Interviewer: What is the target, and where does the binder sit?

Designer: It is an archaeal osmotically inducible protein, OsmC, or possibly one domain of it. The site combines helices and neighbouring loops, with leucines and a tyrosine among many charged side chains.

Interviewer: The target sequence is: MRQMKGVVRWTTGEEIEGETDNGKLTQFHSETAASPMQIVLQAHGACSLIDIIDGLKHRMENVRAMWIELESERAAERPKVFTSVKMKYVVEGDVPEKLLRRLIHQSHEKYCSVGVMITRSGAKLDWSLELRP

The starting design, an 84-residue minibinder, is: FKPRSLEELAADMQETIQAYNESMALIRAGKVDRKTADERDSPPGIAHRAPFELLQILSQFEEAKIPDDNPDMIQLQAGIAAMN

Modelled complex:
Amino acid sequence: MRQMKGVVRWTTGEEIEGETDNGKLTQFHSETAASPMQIVLQAHGACSLIDIIDGLKHRMENVRAMWIELESERAAERPKVFTSVKMKYVVEGDVPEKLLRRLIHQSHEKYCSVGVMITRSGAKLDWSLELRP
Amino acid sequence: FKPRSLEELAADMQETIQAYNESMALIRAGKVDRKTADERDSPPGIAHRAPFELLQILSQFEEAKIPDDNPDMIQLQAGIAAMN
């Protein structure tokens, strides 16, 4: 069993700061911080994007831009959990479409832990790819 | 992008599979430093990205039209299957 530890503390005013057990800091609930649920949505996108970057390794020089457009729906009543998440991968560059679809599929099926948590809670998770040469 | 030779691809594949196996052995033995576990080159980081790196190698094998009965292709596909 592998433990992951950290602290989330009030700092000043309305500000909240997270700290991992290896000292990595995250700001919450401030004028410049995303909401906790937005951070979860972004963590899902980032997790998947890292997988894609790793799989594009030697081809990254051919990527002019790459991003994920994220959309979500949440339950009407509290707790307002995600009920759907949609991810549109946009890649500008000379990159094989077949490789991209394999990378996205592998990320969603096994390796994106945040995405798996979202789908196991009952949310619908969909994705699409727009490749712009 | 510069296509790599089969020899270079096969070496890269074997290094990737070996790094995965060594990383998984450390993970299973509980020998992962908690403070660096989330870093890219930690055993969990290496084990996580290895299957994605093998898909890149598979893409290049396919572009080079390496047949399915080639020993390196067989090893590659077995590695991908074992990691998934």

How are changes to it judged?

Designer: All structures and outcomes here come from computation, not measurement. Each design adds substitutions to the running best and is compared with it, and only an improvement is carried forward.

Interviewer: The first design is R40P. Binder Arg40, in a loop, forms a salt bridge with target Asp54. What happens?

Designer: It is a comparable predicted binder. Pro40 makes no lasting contact, which suggests the bridge is dispensable.

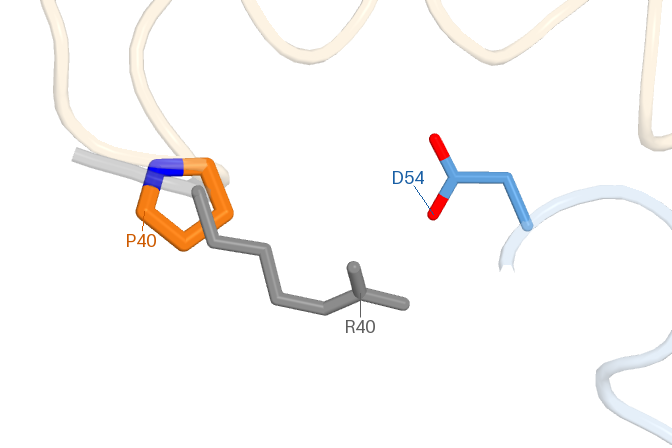
R40P is shown near target Asp54, with the old side chain gray, the new one orange and the target blue. Here and below, any dashes link polar atoms that lie close in one sampled model; some don't hold up in repeat predictions, and the text doesn't count them.

Interviewer: What about V32P with F52A? Binder Val32 grazes target Arg2, while Phe52, on binder helix 2, rests against target Asp51, Asp54, Leu103, Gln106, Ser107 and Tyr111.

Designer: That gives a far poorer predicted binder. Pro32 has no stable partner, and Ala52 makes only a backbone hydrogen bond to target Gln106. Losing the ring's broad packing is the likely cause, though the substitutions are not separated.

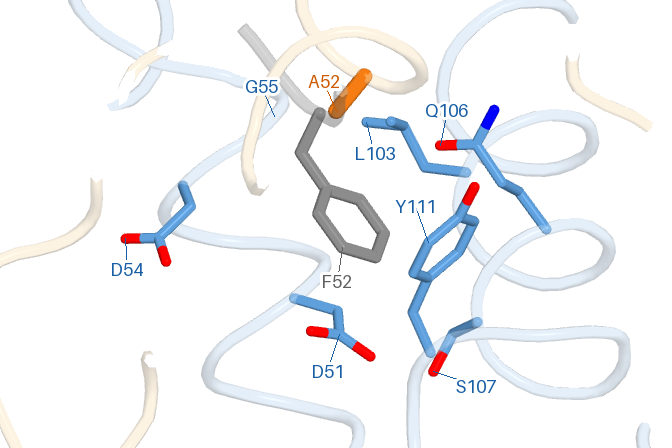
F52A is shown with target Asp51, Asp54, Leu103, Gln106 and Tyr111.

Interviewer: And D33F with N84D? Binder Asp33 has no regular target contact, and Asn84 has a backbone hydrogen bond to target Lys110.

Designer: Predicted binding is about level. Phe33 finds no partner, while Asp84 lies against target Lys110 and forms a salt bridge. A charge pair at the chain's end may be too exposed to add much.

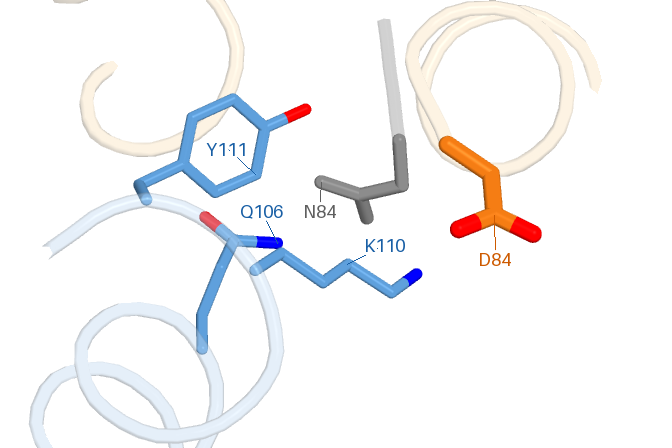
N84D appears beside target Gln106, Lys110 and Tyr111.

Interviewer: How do K35M and M83E fare? Binder Lys35 brushes target Asn22, and Met83 has a backbone hydrogen bond to target Tyr111.

Designer: The design is a similar predicted binder. Met35 leans on target Arg2, and Glu83 keeps the backbone bond, which presumably depends little on the side chain.

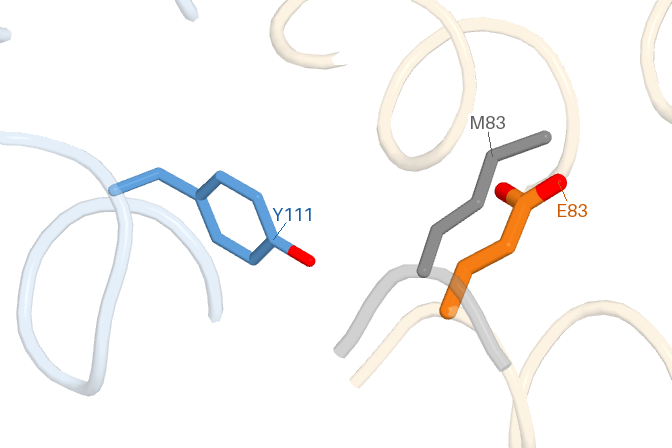
M83E is shown with target Tyr111.

Interviewer: What does V32Q do, where binder Val32 grazes target Arg2?

Designer: It leaves predicted binding much the same. Gln32 touches that arginine just as lightly, so the position seems peripheral.

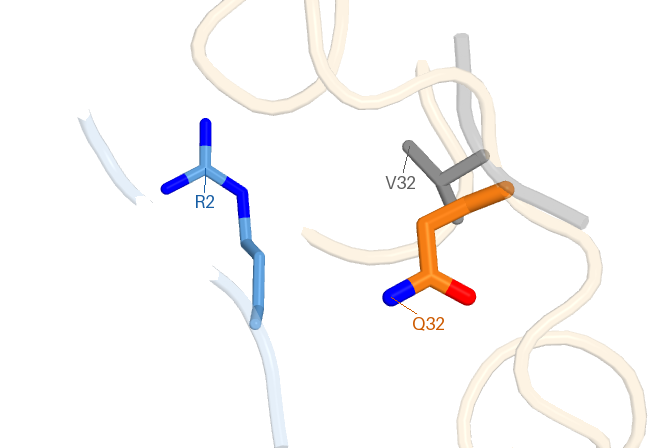
V32Q appears beside target Arg2.

Interviewer: Take F52N with E62Q. Binder Phe52 covers the patch around target Leu103 and Tyr111, and binder Glu62 forms salt bridges with target Lys98 and Arg102.

Designer: This is a far poorer predicted binder. It cannot be placed reliably on the target, so its contacts are unknown. Removing an aromatic ring and a negative charge together plausibly takes away much of what positions binder helix 2.

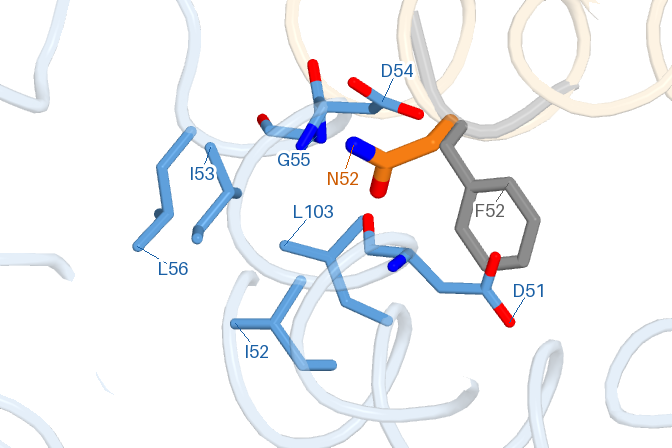
F52N, overlaid on the running best's pose, is shown with target Asp51, Asp54 and Leu103.

Interviewer: And V32T, again at the binder valine that skims target Arg2?

Designer: It is neither a better nor a poorer predicted binder. Thr32 has no persistent contact, consistent with that light touch contributing little.

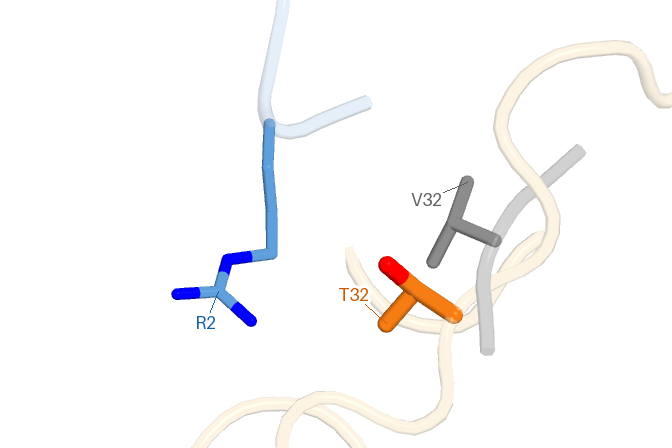
V32T is shown with target Arg2.

Interviewer: What about Q60E? Gln60, on binder helix 2, just reaches target His58 and Arg59.

Designer: This one is a better predicted binder and becomes the running best. Glu60 touches the same residues only lightly, so the contacts do not explain the gain. A negative charge may suit this basic target loop through longer-range attraction.

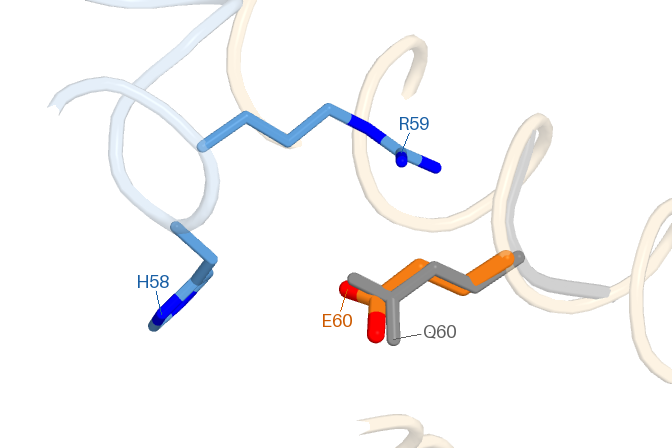
Q60E appears beside target His58 and Arg59.

Interviewer: With Glu60 in the binder, what does D12E do? Asp12, on binder helix 1, hydrogen-bonds to target His58.

Designer: Predicted binding holds steady. The longer Glu12 keeps the bond and also rests against the histidine, so either acid appears to serve.

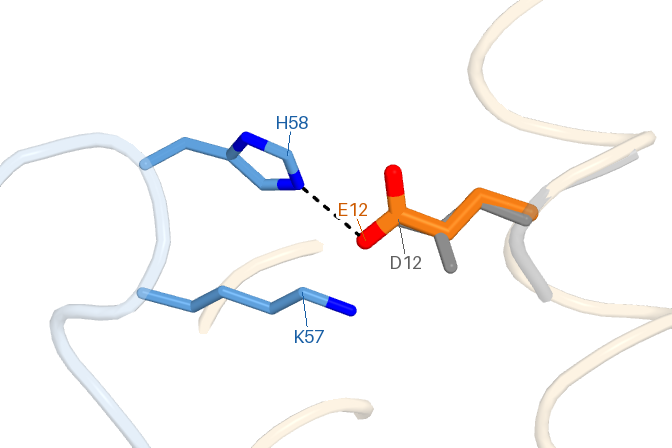
D12E is shown with target Lys57 and His58.

Interviewer: Consider P44I with L55G, both on binder helix 2. Pro44 brushes target Arg2, and Leu55 sits against target Arg102, Leu103 and Gln106.

Designer: The result is a far poorer predicted binder. Ile44 has no settled contact, and Gly55 offers only a backbone hydrogen bond to target Arg102. Glycine removes the leucine's packing and tends to destabilize helices, making it the likelier cause, although P44I could contribute.

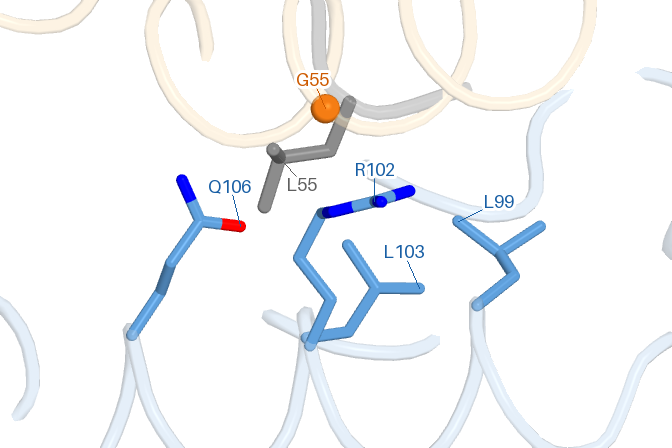
L55G appears with target Leu99, Arg102, Leu103 and Gln106.

Interviewer: And E53R with E62D? Binder Glu53 lightly touches target Asp54 and Lys57, while binder Glu62 pairs with target Lys98 and Arg102.

Designer: Together they make a poorer predicted binder. Arg53 puts a positive charge near target Lys57, and the shorter Asp62 bridges only to target Arg102. Repulsion, lost reach or both could be responsible.

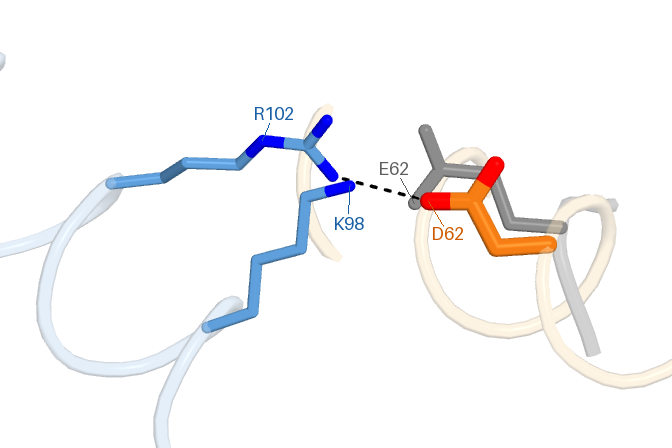
E62D is shown with target Lys98 and Arg102.

Interviewer: How does P51K fare? Binder Pro51 rests on target Tyr111 and has a backbone hydrogen bond to target Gln106.

Designer: It is a roughly equal predicted binder. Lys51 only skims target Gln106, and binder Phe52 loses its contact with target Tyr111. Binder His48 gains packing against target Asp51, which may partly compensate.

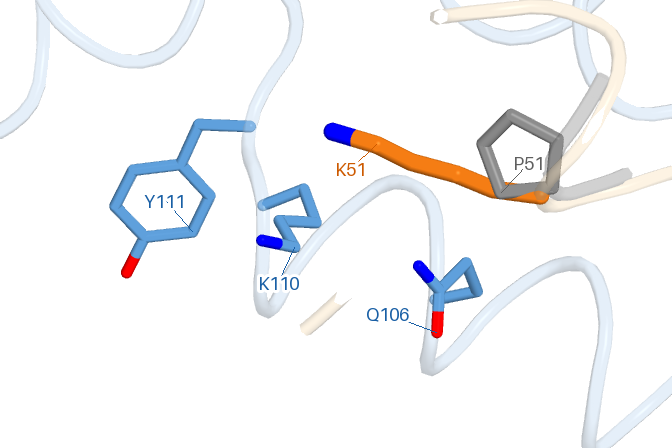
P51K appears beside target Gln106, Lys110 and Tyr111.

Interviewer: What about K35A? In the running best, binder Lys35 has a backbone hydrogen bond to target Asn22.

Designer: Predicted binding hardly moves. Ala35 loses that contact, while binder Ala37 and Asp38 engage target Arg2 through packing and a salt bridge. This loop seems able to trade one contact for another.

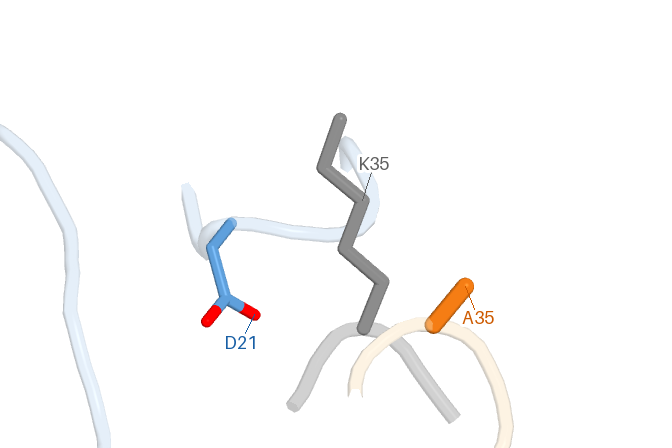
K35A is shown with target Asp21.

Interviewer: Take F1L with R4K. Binder Phe1 lies against target Arg59, with backbone hydrogen bonds to target Glu61 and Asn62. Binder Arg4 rests on target His58 and hydrogen-bonds to it.

Designer: That design is a poorer predicted binder. Leu1 merely grazes target His58 and Asn62, and Lys4 holds no contact. Both substitutions look conservative, but each removes a flat group, a ring or a guanidinium, that may fit this target loop. Their separate costs are unknown.

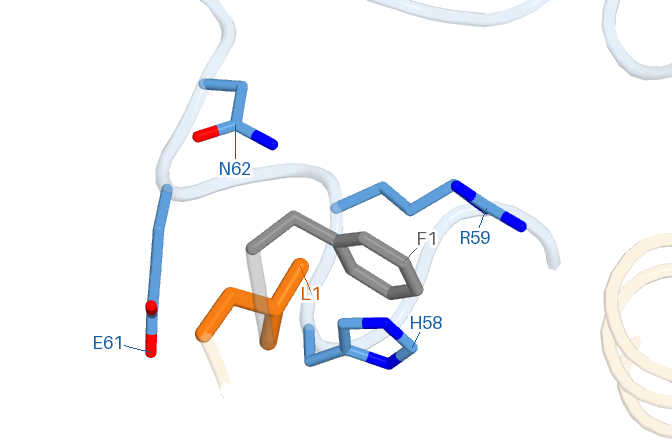
F1L appears with target His58, Arg59, Glu61 and Asn62.

Interviewer: And F52R alone? The binder's ring spans from target Asp51 and Asp54 to Leu103, Gln106, Ser107 and Tyr111.

Designer: A poorer predicted binder results. Arg52 forms a salt bridge with target Asp51, bonds to its backbone and still touches target Leu103, but loses the rest of the patch. A matching charge apparently cannot replace the ring's broad fit.

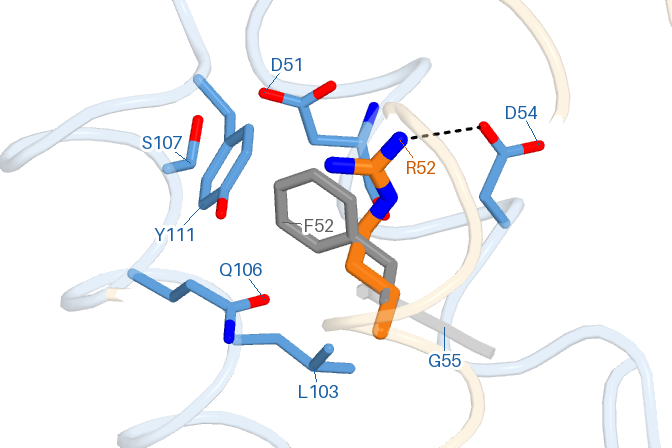
F52R is shown with target Asp51, Asp54, Leu103, Gln106 and Tyr111.

Interviewer: What does V32L do? Binder Val32 has no consistent contact in the running best.

Designer: It gives a comparable predicted binder. Leu32 now lies against target Arg2, but packing at this edge seems to count for little.

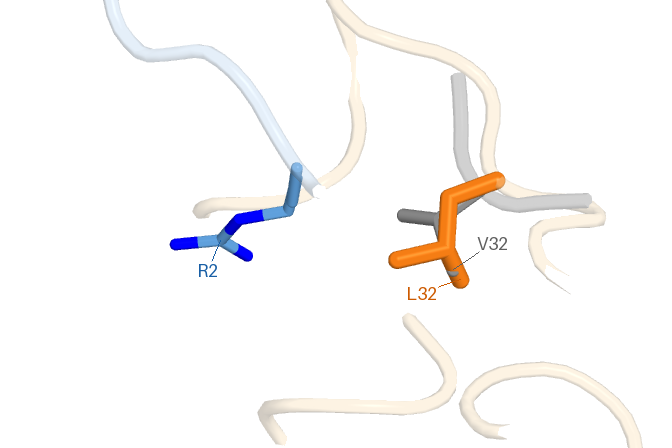
V32L appears beside target Arg2.

Interviewer: Consider R49P with E63A. Binder Arg49 leans on target Asp54, and binder Glu63 forms a salt bridge with target Arg59.

Designer: The pair yields a far poorer predicted binder, with no dependable placement from which to read contacts. Proline may distort binder helix 2, and alanine cannot form the salt bridge. Either or both might account for the drop.

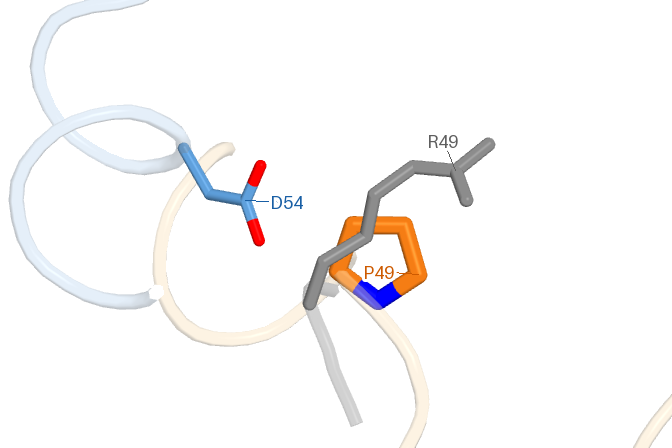
R49P, overlaid on the running best's pose, is shown with target Asp54.

Interviewer: How about F52M with E62M? Binder Phe52 covers the patch around target Leu103, and binder Glu62 pairs with target Lys98 and Arg102.

Designer: This is a far poorer predicted binder, and its position on the target is uncertain. Methionine is hydrophobic, but probably substitutes badly for a flat ring, a negative charge or both.

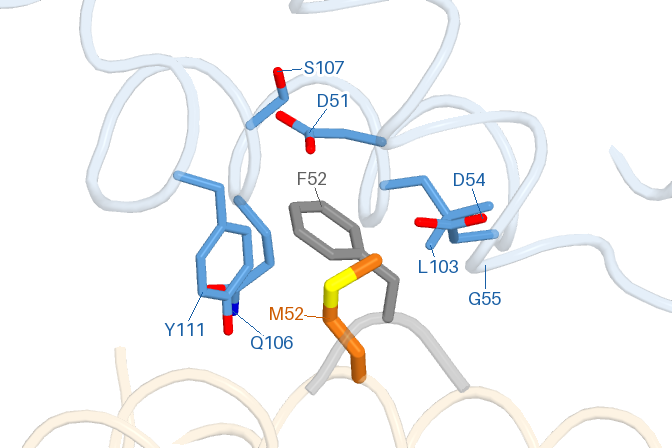
F52M appears with target Asp51, Asp54, Leu103, Gln106 and Tyr111.

Interviewer: And P51I with Q56E? Binder Pro51 contacts target Gln106 and Tyr111. Binder Gln56 rests against target His58 and Arg59, hydrogen-bonding to the arginine.

Designer: The design is a better predicted binder and becomes the running best. Ile51 packs against target Gln106 and Tyr111. Glu56 nestles along target Gly55 through His58, with hydrogen bonds to the backbone of target Lys57, His58 and Arg59 and to the histidine's side chain. A carboxylate is well suited to accepting bonds from a loop's backbone amides, and isoleucine may improve packing, but neither substitution can be credited alone.

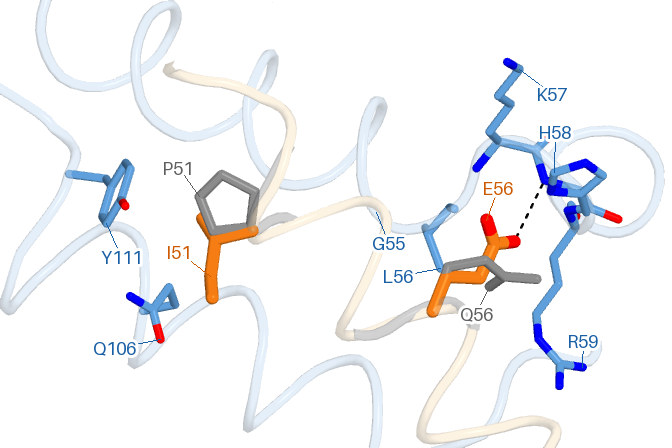
Q56E and P51I are shown with target Gly55 through Arg59, Gln106 and Tyr111.

Interviewer: Which design is the best overall?

Designer: That one, carrying Q60E, P51I and Q56E. It is a far better predicted binder than the start, and its interface is modelled with confidence. Its sequence is: FKPRSLEELAADMQETIQAYNESMALIRAGKVDRKTADERDSPPGIAHRAIFELLEILSEFEEAKIPDDNPDMIQLQAGIAAMN

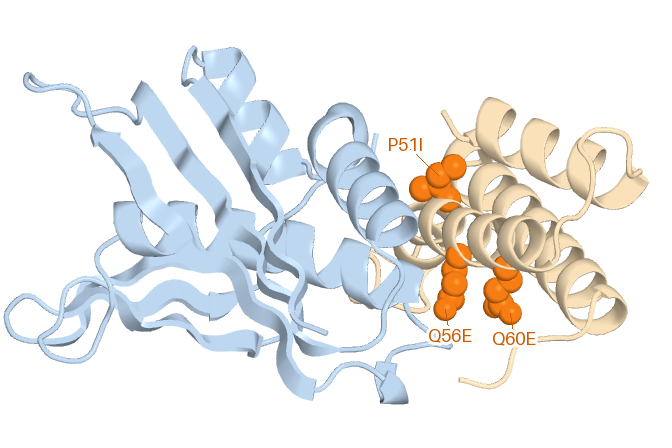
The final complex is shown with the target pale blue, the binder pale orange and the side chains changed by P51I, Q56E and Q60E as orange spheres.

Interviewer: So what does this target want from a binder?

Designer: The predictions favor an interface carried by binder helix 2, with hydrophobic packing at its centre. That means an aromatic ring at binder position 52 and probably leucine at 55, both against the target helix bearing Leu103 and Gln106. Binder position 51 is more tolerant: the best design has isoleucine, but lysine does about as well as proline.

Beside that centre, they favor acids facing the target's basic regions. Binder Glu56, Glu60 and Glu63 face the target loop from Lys57 to Arg59, and binder Glu62 is long enough to reach both target Lys98 and Arg102. Of these glutamates, only Glu60 has its benefit shown by a single substitution. Binder Phe1 and Arg4, which also meet that loop, appear worth keeping as a pair.

The predictions argue against replacing binder Phe52. With less certainty, because the substitutions come in pairs, they also disfavor glycine at binder position 55, proline at 49, a positive charge at 53, and shortening Glu62 or removing the charge of Glu62 or Glu63. The substitutions at binder positions 12, 32, 33, 35, 40, 83 and 84 bring no gain in predicted binding, even where they add a contact.